# Nanobody changes against a Noviherbaspirillum humi protein

The target is a tetratricopeptide repeat-containing protein from Noviherbaspirillum humi, possibly a single domain of it.

Target sequence: MPTLASYHDRDLARQILLCAAERDPGNALHYLGLGDLCFSEGRLPEAKFNYRFAILLAPRDARGYARLGMAYERSGQYRFARTYYRKARFLSPGVTQYGFAIQRVALKCREDVDNEPY

Starting nanobody, numbered sequentially: EVQLVESGGGLVQAGGSLRLSCAASGFTVSSYSMYWYRQAPGKEREWVAAIFKSGRTLYADSVKGRFTISRDNSKNTVYLQMNSLKPEDTAVYYCNVWIYSDDEPDRQYWGQGTQVTVSS

The predicted pose of the binder on its target:
Amino acid sequence: MPTLASYHDRDLARQILLCAAERDPGNALHYLGLGDLCFSEGRLPEAKFNYRFAILLAPRDARGYARLGMAYERSGQYRFARTYYRKARFLSPGVTQYGFAIQRVALKCREDVDNEPY
Amino acid sequence: EVQLVESGGGLVQAGGSLRLSCAASGFTVSSYSMYWYRQAPGKEREWVAAIFKSGRTLYADSVKGRFTISRDNSKNTVYLQMNSLKPEDTAVYYCNVWIYSDDEPDRQYWGQGTQVTVSS
């Protein structure tokens, strides 16, 4: 079970982010934050929704694509995750974490592994 | 096959009004969140308004109070009512939907856009 402080901190963070999104609805950072909160709670459909809206608001920001990739990976949809991690790496090639994520999900893409020549 | 067709753009004097339409086919407009964007010459495309599945709406600060997004499920169409238009609203306006499922990759669909020109 989460600690009382941890639970309280997430509830407060949600209220702050929702208020910020009402005041500045075109700012992708708010939806990255709301998505991260939903992701931490295991609410993957809601996390994906927020990350998609962040991408729509800031299509050249790699962070939205990376987070959508994480949500797909957590859902077991590894080919979709790979697609979004590759987009994140394309936009920010200096972020080595994206390359590691691509390799991690590539190993989990059983169809791709089964079909690759060795 | 998913298509979005915008219409209703044109030339209008500052302070005037226009209503844009986005006629959708290949999906039901109430099943997904729908968005309006605009792109002025030399600028990046920017979000203008959203209507979510629930019917809740959201607006960029620059248009809040002047623009209203709505939908008509019987015509499978999303609208953007633009009032008190300013020269700064001059842009090509685009309708967008992000369609997703468990079985298929995500796909964004954009219309071809409709030009709105606001003269002083």
């Amino acid at each position: 079970m989460p600690t009382l402080a941890s639970y309280h901190d997430r509830d407060l963070a949600r209220q702050i982010l929702l208020c910020a999104a009402e005041r500045d609805p075109g700012n992708a950072l708010h939806y990255l934050g709301l998505g991260d909160l939903c992701f931490s709670e295991g609410r993957l459909p809601e996390a994906k929704f927020n990350y998609r809206f962040a991408i729509l608001l800031a299509p050249r920001d790699a962070r939205g694509y990376a987070r959508l990739g994480m949500a797909y990976e957590r859902s077991g949809q590894y080919r979709f995750a790979r697609t979004y991690y590759r987009k994140a790496r394309f936009l920010s090639p200096g972020v080595t974490q994206y390359g590691f994520a691509i390799q991690r999900v590539a190993l989990k893409c059983r169809e791709d592994v089964d079909n690759e020549p060795y | 096959e998913v298509q979005l067709v915008e219409s209703g753009g044109g030339l209008v004097q500052a302070g005037g009004s226009l209503r844009l339409s986005c006629a959708a086919s290949g999906f039901t407009v109430s099943s997904y969140s729908m968005y309006w964007y605009r792109q002025a010459p030399g600028k990046e495309r920017e979000w203008v308004a959203a209507i979510f599945k629930s019917g809740r709406t959201l607006y960029a600060d620059s248009v809040k109070g002047r623009f209203t997004i709505s939908r008509d499920n019987s015509k499978n169409t999303v609208y953007l009512q633009m009032n008190s238009l300013k020269p700064e609203d001059t842009a090509v306006y685009y309708c967008n939907v992000w369609i997703y499922s468990d079985d298929e990759p995500d796909r964004q669909y954009w219309g071809q856009g409709t030009q709105v020109t606001v003269s002083s």

Every structure and outcome here is a computed prediction, not a laboratory measurement.

## D102G

The binder's D102, in CDR3, only grazes the target's Q77 and F80. What's the likely effect of D102G?

Likely a loss in binding. The variant has no reliable pose. Such faint contacts explain little, though glycine may loosen the loop.

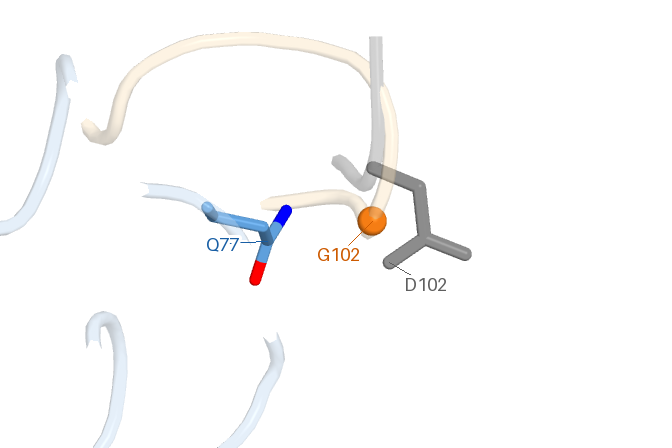
D102G near target Q77, overlaid on the earlier pose, with the old side chain gray, the new one orange and target residues blue. Throughout, dashed lines are the polar contacts of just the one model drawn; a bond that most other predictions lack is treated as absent in the text.

## Q108R

The binder's Q108, in CDR3, rests against target L56. Does Q108R compromise binding?

Yes, predicted binding is severely compromised, and no convincing pose emerges. A long, charged arginine may suit this hydrophobic spot poorly.

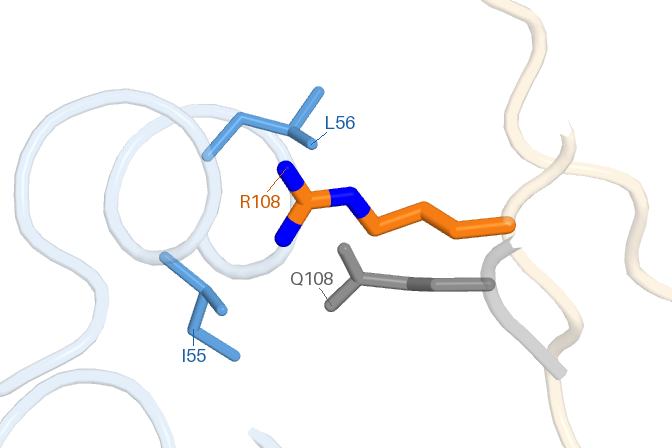
Q108R with target I55 and L56.

## Y35F+Y100A

The binder's Y35, in CDR1, packs against target F53 and L56, while its Y100, in CDR3, lies against target R52. Should I worry that Y35F+Y100A might wreck binding?

Yes, binding is predicted to worsen sharply, leaving the pose uncertain. One change removes a hydroxyl and the other a whole ring, and this trial cannot separate their effects.

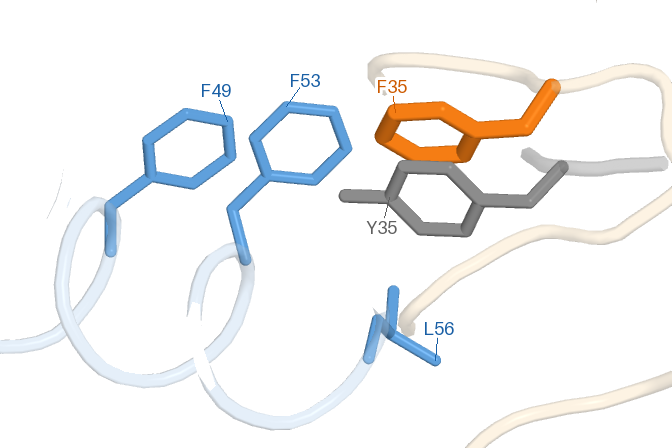
Y35F with target F49, F53 and L56.

## E104D

The binder's E104, in CDR3, brushes target F80. Is the E104D variant a stronger binder than the current lead?

No, it is predicted to be much weaker, with no dependable pose. Aspartate keeps the charge and is just one carbon shorter, so the contacts do not explain a loss this large.

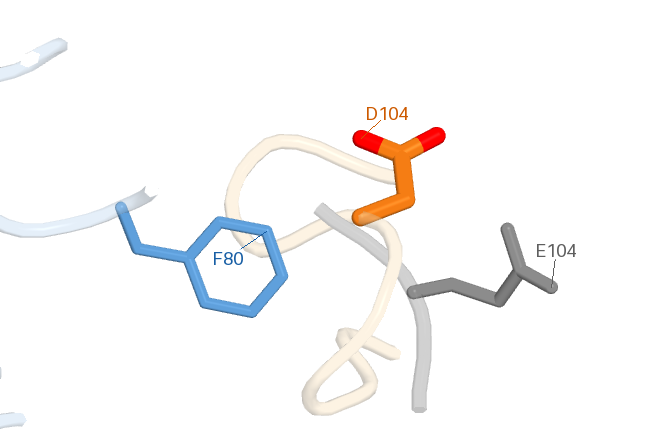
E104D with target F80.

## S33G+Y59V

The binder's S33, in CDR1, just reaches target F49, and its Y59, in CDR2, skims target P25. What's the binding outcome of S33G+Y59V?

A predicted improvement, and this variant becomes the current lead. G33 makes no consistent target contact and V59 still skims P25, but the binder's A50 and F52 both gain packing against target F53. Smaller side chains may let CDR2 settle closer, though neither change can be credited alone.

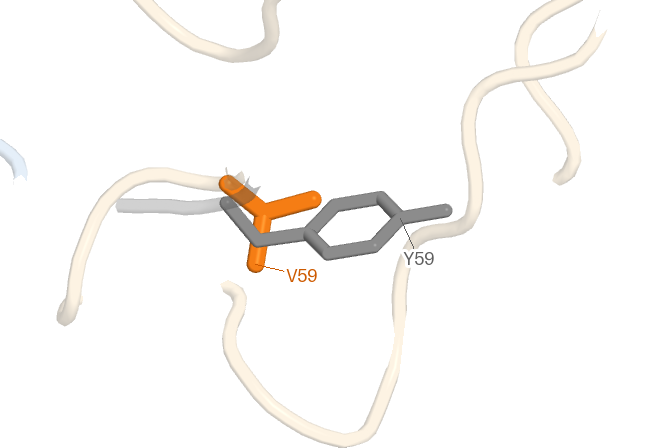
Y59V, with no target residue close enough to draw.

## Y35M

In the current lead, Y35 still sits against target F53 and L56. Does Y35M make the nanobody bind better?

No, it is expected to bind far worse, and its placement is uncertain. Methionine is hydrophobic but flexible, and probably cannot stand in for tyrosine's flat ring and hydroxyl.

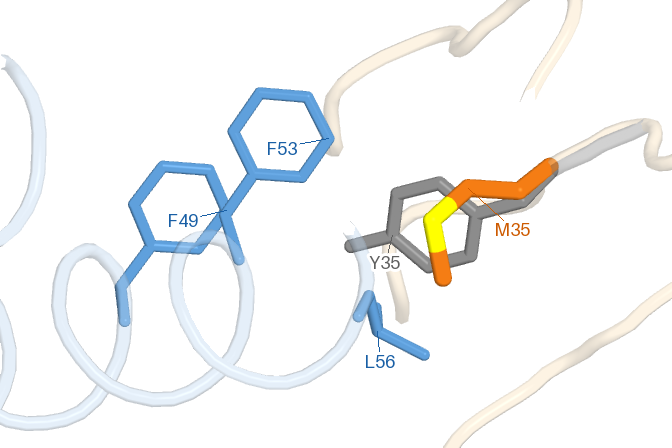
Y35M overlaid on the earlier pose, with target F49, F53 and L56.

## Q108R with S33G+Y59V

The binder's Q108 now makes only glancing contact with target L56. What's the likely effect of Q108R in this setting?

Likely a large loss in binding, again without a trustworthy pose. The repeat suggests that arginine's length or charge is the problem, since there is little glutamine contact to lose.

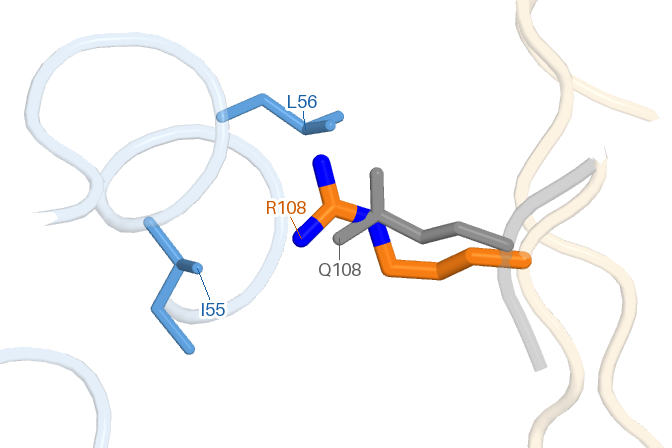
Q108R with target I55 and L56.

## D106M

The binder's D106, in CDR3, forms a salt bridge with target R52, and both hydrogen-bonds to and packs against target Y72 and Y84. Does D106M compromise binding?

Yes, modelled binding falls steeply and no clear pose remains. Methionine can neither pair with arginine's charge nor replace the carboxylate's hydrogen bonds, so it probably dismantles a polar anchor.

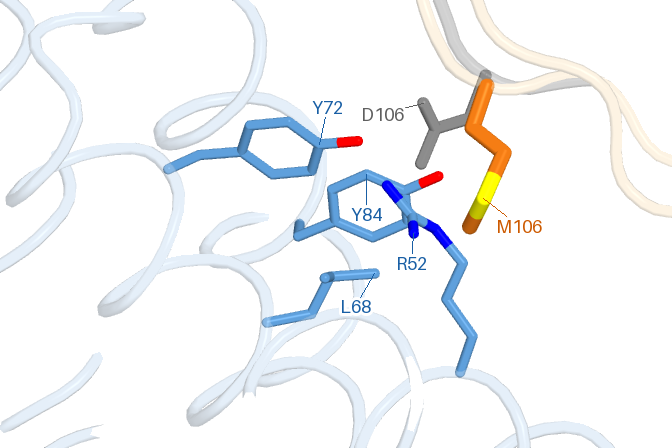
D106M overlaid on the earlier pose, with target R52, L68, Y72 and Y84.

## F52Y

The binder's F52, in CDR2, nestles against target F49 and F53. Is there reason to fear that F52Y wrecks binding?

Yes, binding is predicted to suffer badly, with the pose left unresolved. This aromatic cluster may fit phenylalanine closely, offering neither room nor a partner for an added hydroxyl.

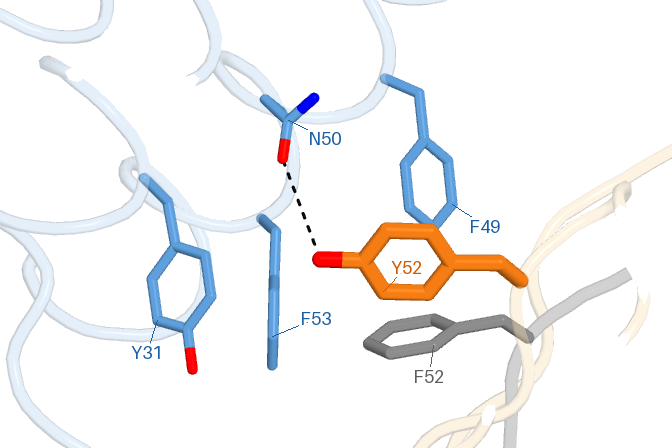
F52Y with target Y31, F49, N50 and F53.

## A50M

The binder's A50, in CDR2, presses on target F53. Is the A50M variant a stronger binder than the current lead?

No, it is computed to be far weaker and cannot be placed with confidence. Where a methyl group already reaches the target, a longer side chain probably pushes the surfaces apart.

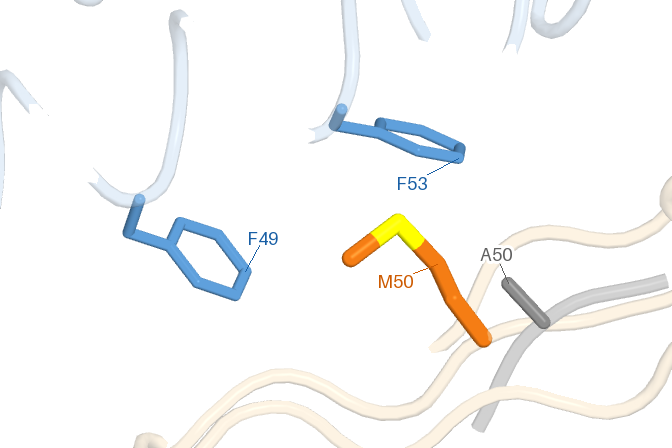
A50M with target F49 and F53.

## Y35V+A50F

The binder's Y35 and A50 both contact target F53, and Y35 also meets L56. What's the binding outcome of Y35V+A50F?

A large predicted reduction, with no credible pose. Moving the ring from position 35 to 50 may leave a gap at one site and crowding at the other. That fits the single changes at these positions, but either could be responsible.

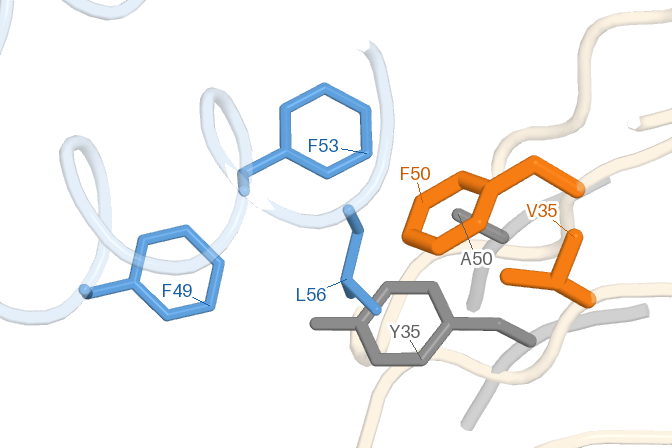
Y35V+A50F with target F49, F53 and L56.

## F52I+Y100F

The binder's F52 touches target F49 and F53, and its Y100 leans on target R52. Does F52I+Y100F improve binding?

No, predicted binding is much worse and the pose is in doubt. Branched isoleucine may fit the aromatic cluster poorly, or the hydroxyl of Y100 may matter. The pairing leaves this open.

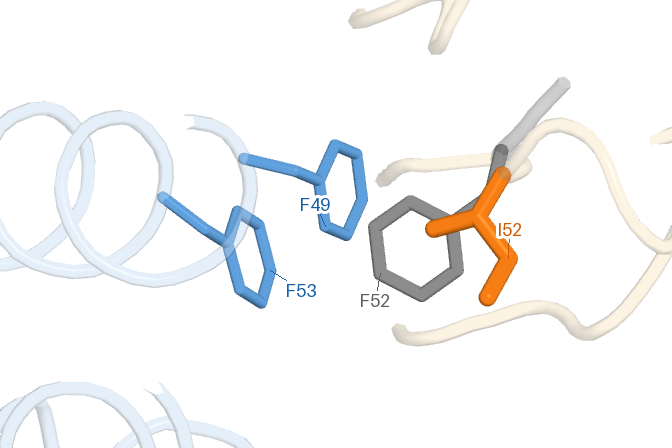
F52I with target F49 and F53.

## Y35Q+D103L

The binder's Y35 covers target F53 and L56, while its D103, in CDR3, has only a light touch on target F80. What's the likely effect of Y35Q+D103L?

Likely a major loss in binding, with no settled pose. Polar glutamine plausibly makes a poor partner for this hydrophobic patch, although D103L may contribute too.

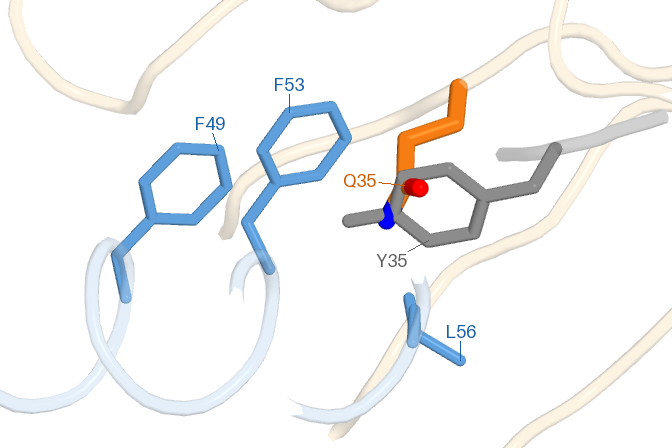
Y35Q with target F49, F53 and L56.

## L58P

The binder's L58, in CDR2, packs against target P25. Does L58P compromise binding?

It doesn't; it is predicted to strengthen it, and L58P joins the current lead. P58 only grazes P25, and the binder's K64 loses a hydrogen bond to the backbone of target E22. These contacts do not explain the gain, but proline may hold the backbone in a favorable shape.

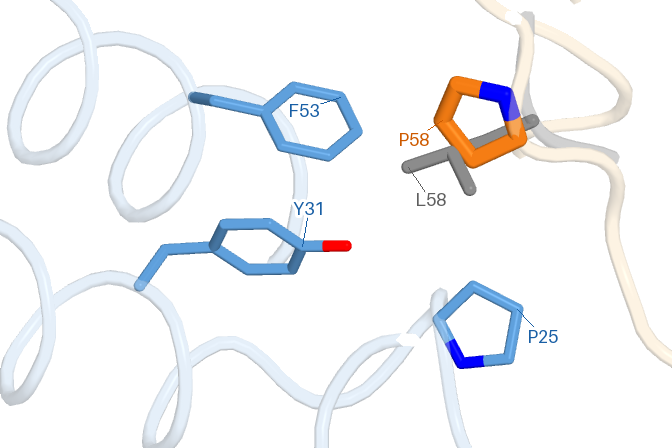
L58P with target P25, Y31 and F53.

## Y100G

The binder's Y100 still lies against target R52. Should I worry about Y100G?

Yes, binding is predicted to worsen greatly, and no reliable pose appears. Glycine removes the side chain that meets the arginine and may also make CDR3 floppier.

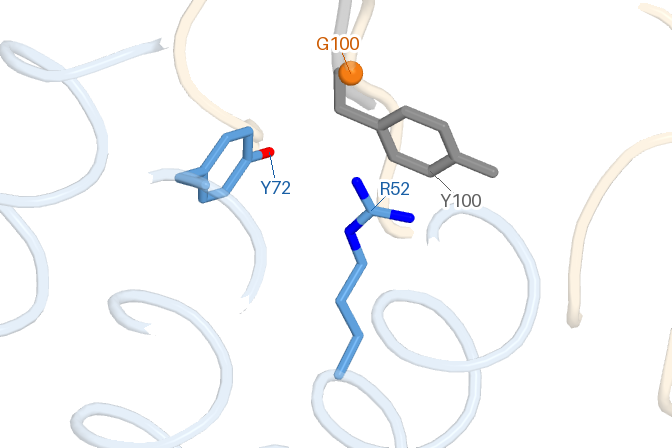
Y100G with target R52 and Y72.

## Y100N

The current lead keeps Y100 and its contact with target R52. Is the Y100N variant a stronger binder?

No, it is expected to be much weaker, with an uncertain pose. Asparagine can hydrogen-bond but lacks tyrosine's reach and broad face, so polarity alone seems insufficient.

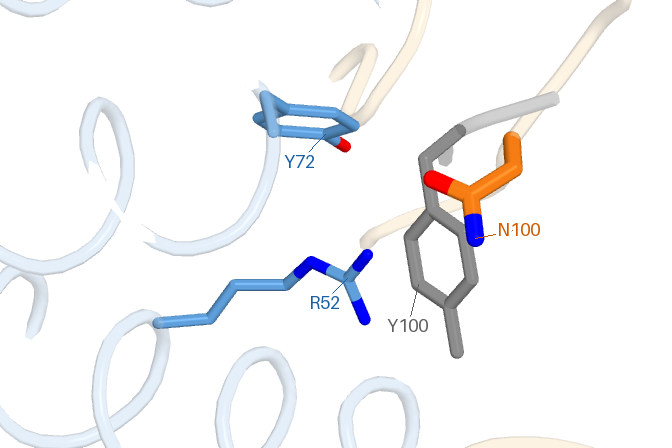
Y100N with target R52 and Y72.

## Q108V

The binder's Q108 remains at the edge of target L56. What's the binding outcome of Q108V?

A predicted improvement, and the change is kept. V108 also touches L56 only lightly, so added packing is not an evident cause. Compact, uncharged valine may suit this hydrophobic edge, or favor the local strand shape, better than glutamine or arginine.

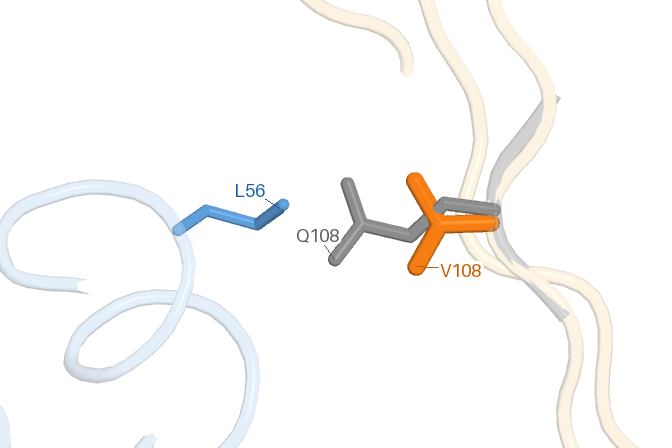
Q108V with target L56.

## Which design comes out best?

The design carrying S33G+L58P+Y59V+Q108V is predicted to bind far better than the starting nanobody, with moderate confidence in its interface.

Final sequence: EVQLVESGGGLVQAGGSLRLSCAASGFTVSSYGMYWYRQAPGKEREWVAAIFKSGRTPVADSVKGRFTISRDNSKNTVYLQMNSLKPEDTAVYYCNVWIYSDDEPDRVYWGQGTQVTVSS

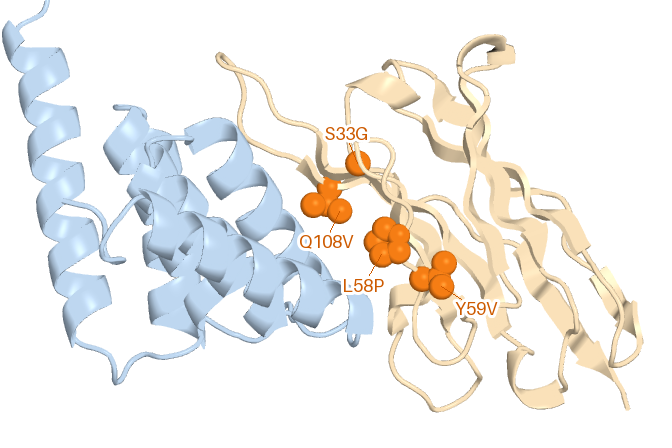
The final complex, with the target pale blue, the binder pale orange and side chains that differ from the start as orange spheres.

## What does this target want from a binder?

The predictions favor a close fit over the target's helical patch of F49, F53, I55 and L56. On the binder, that means tyrosine at 35, phenylalanine at 52 and a small alanine at 50. Around target R52, they favor the binder's Y100 for packing and D106 for a salt bridge, plus hydrogen bonds to target Y72 and Y84.

Other binder contacts go untested. W47 covers target P25, G26, F53 and L57, and W98 meets R52, I55, L56, L68 and Y84. The binder's Y37 hydrogen-bonds to the backbone of target L56, and its E44 pairs with target R60. Its D61 remains near the like-charged target D24.

The predicted gains come from smaller residues at the binder's margins: G33 with V59, P58 and V108. The predictions argue against bulk at 50, arginine at 108, and replacing Y35, F52, Y100 or D106. Light contact is no guarantee that a position is free to change, as the modelled losses with D102G and E104D show.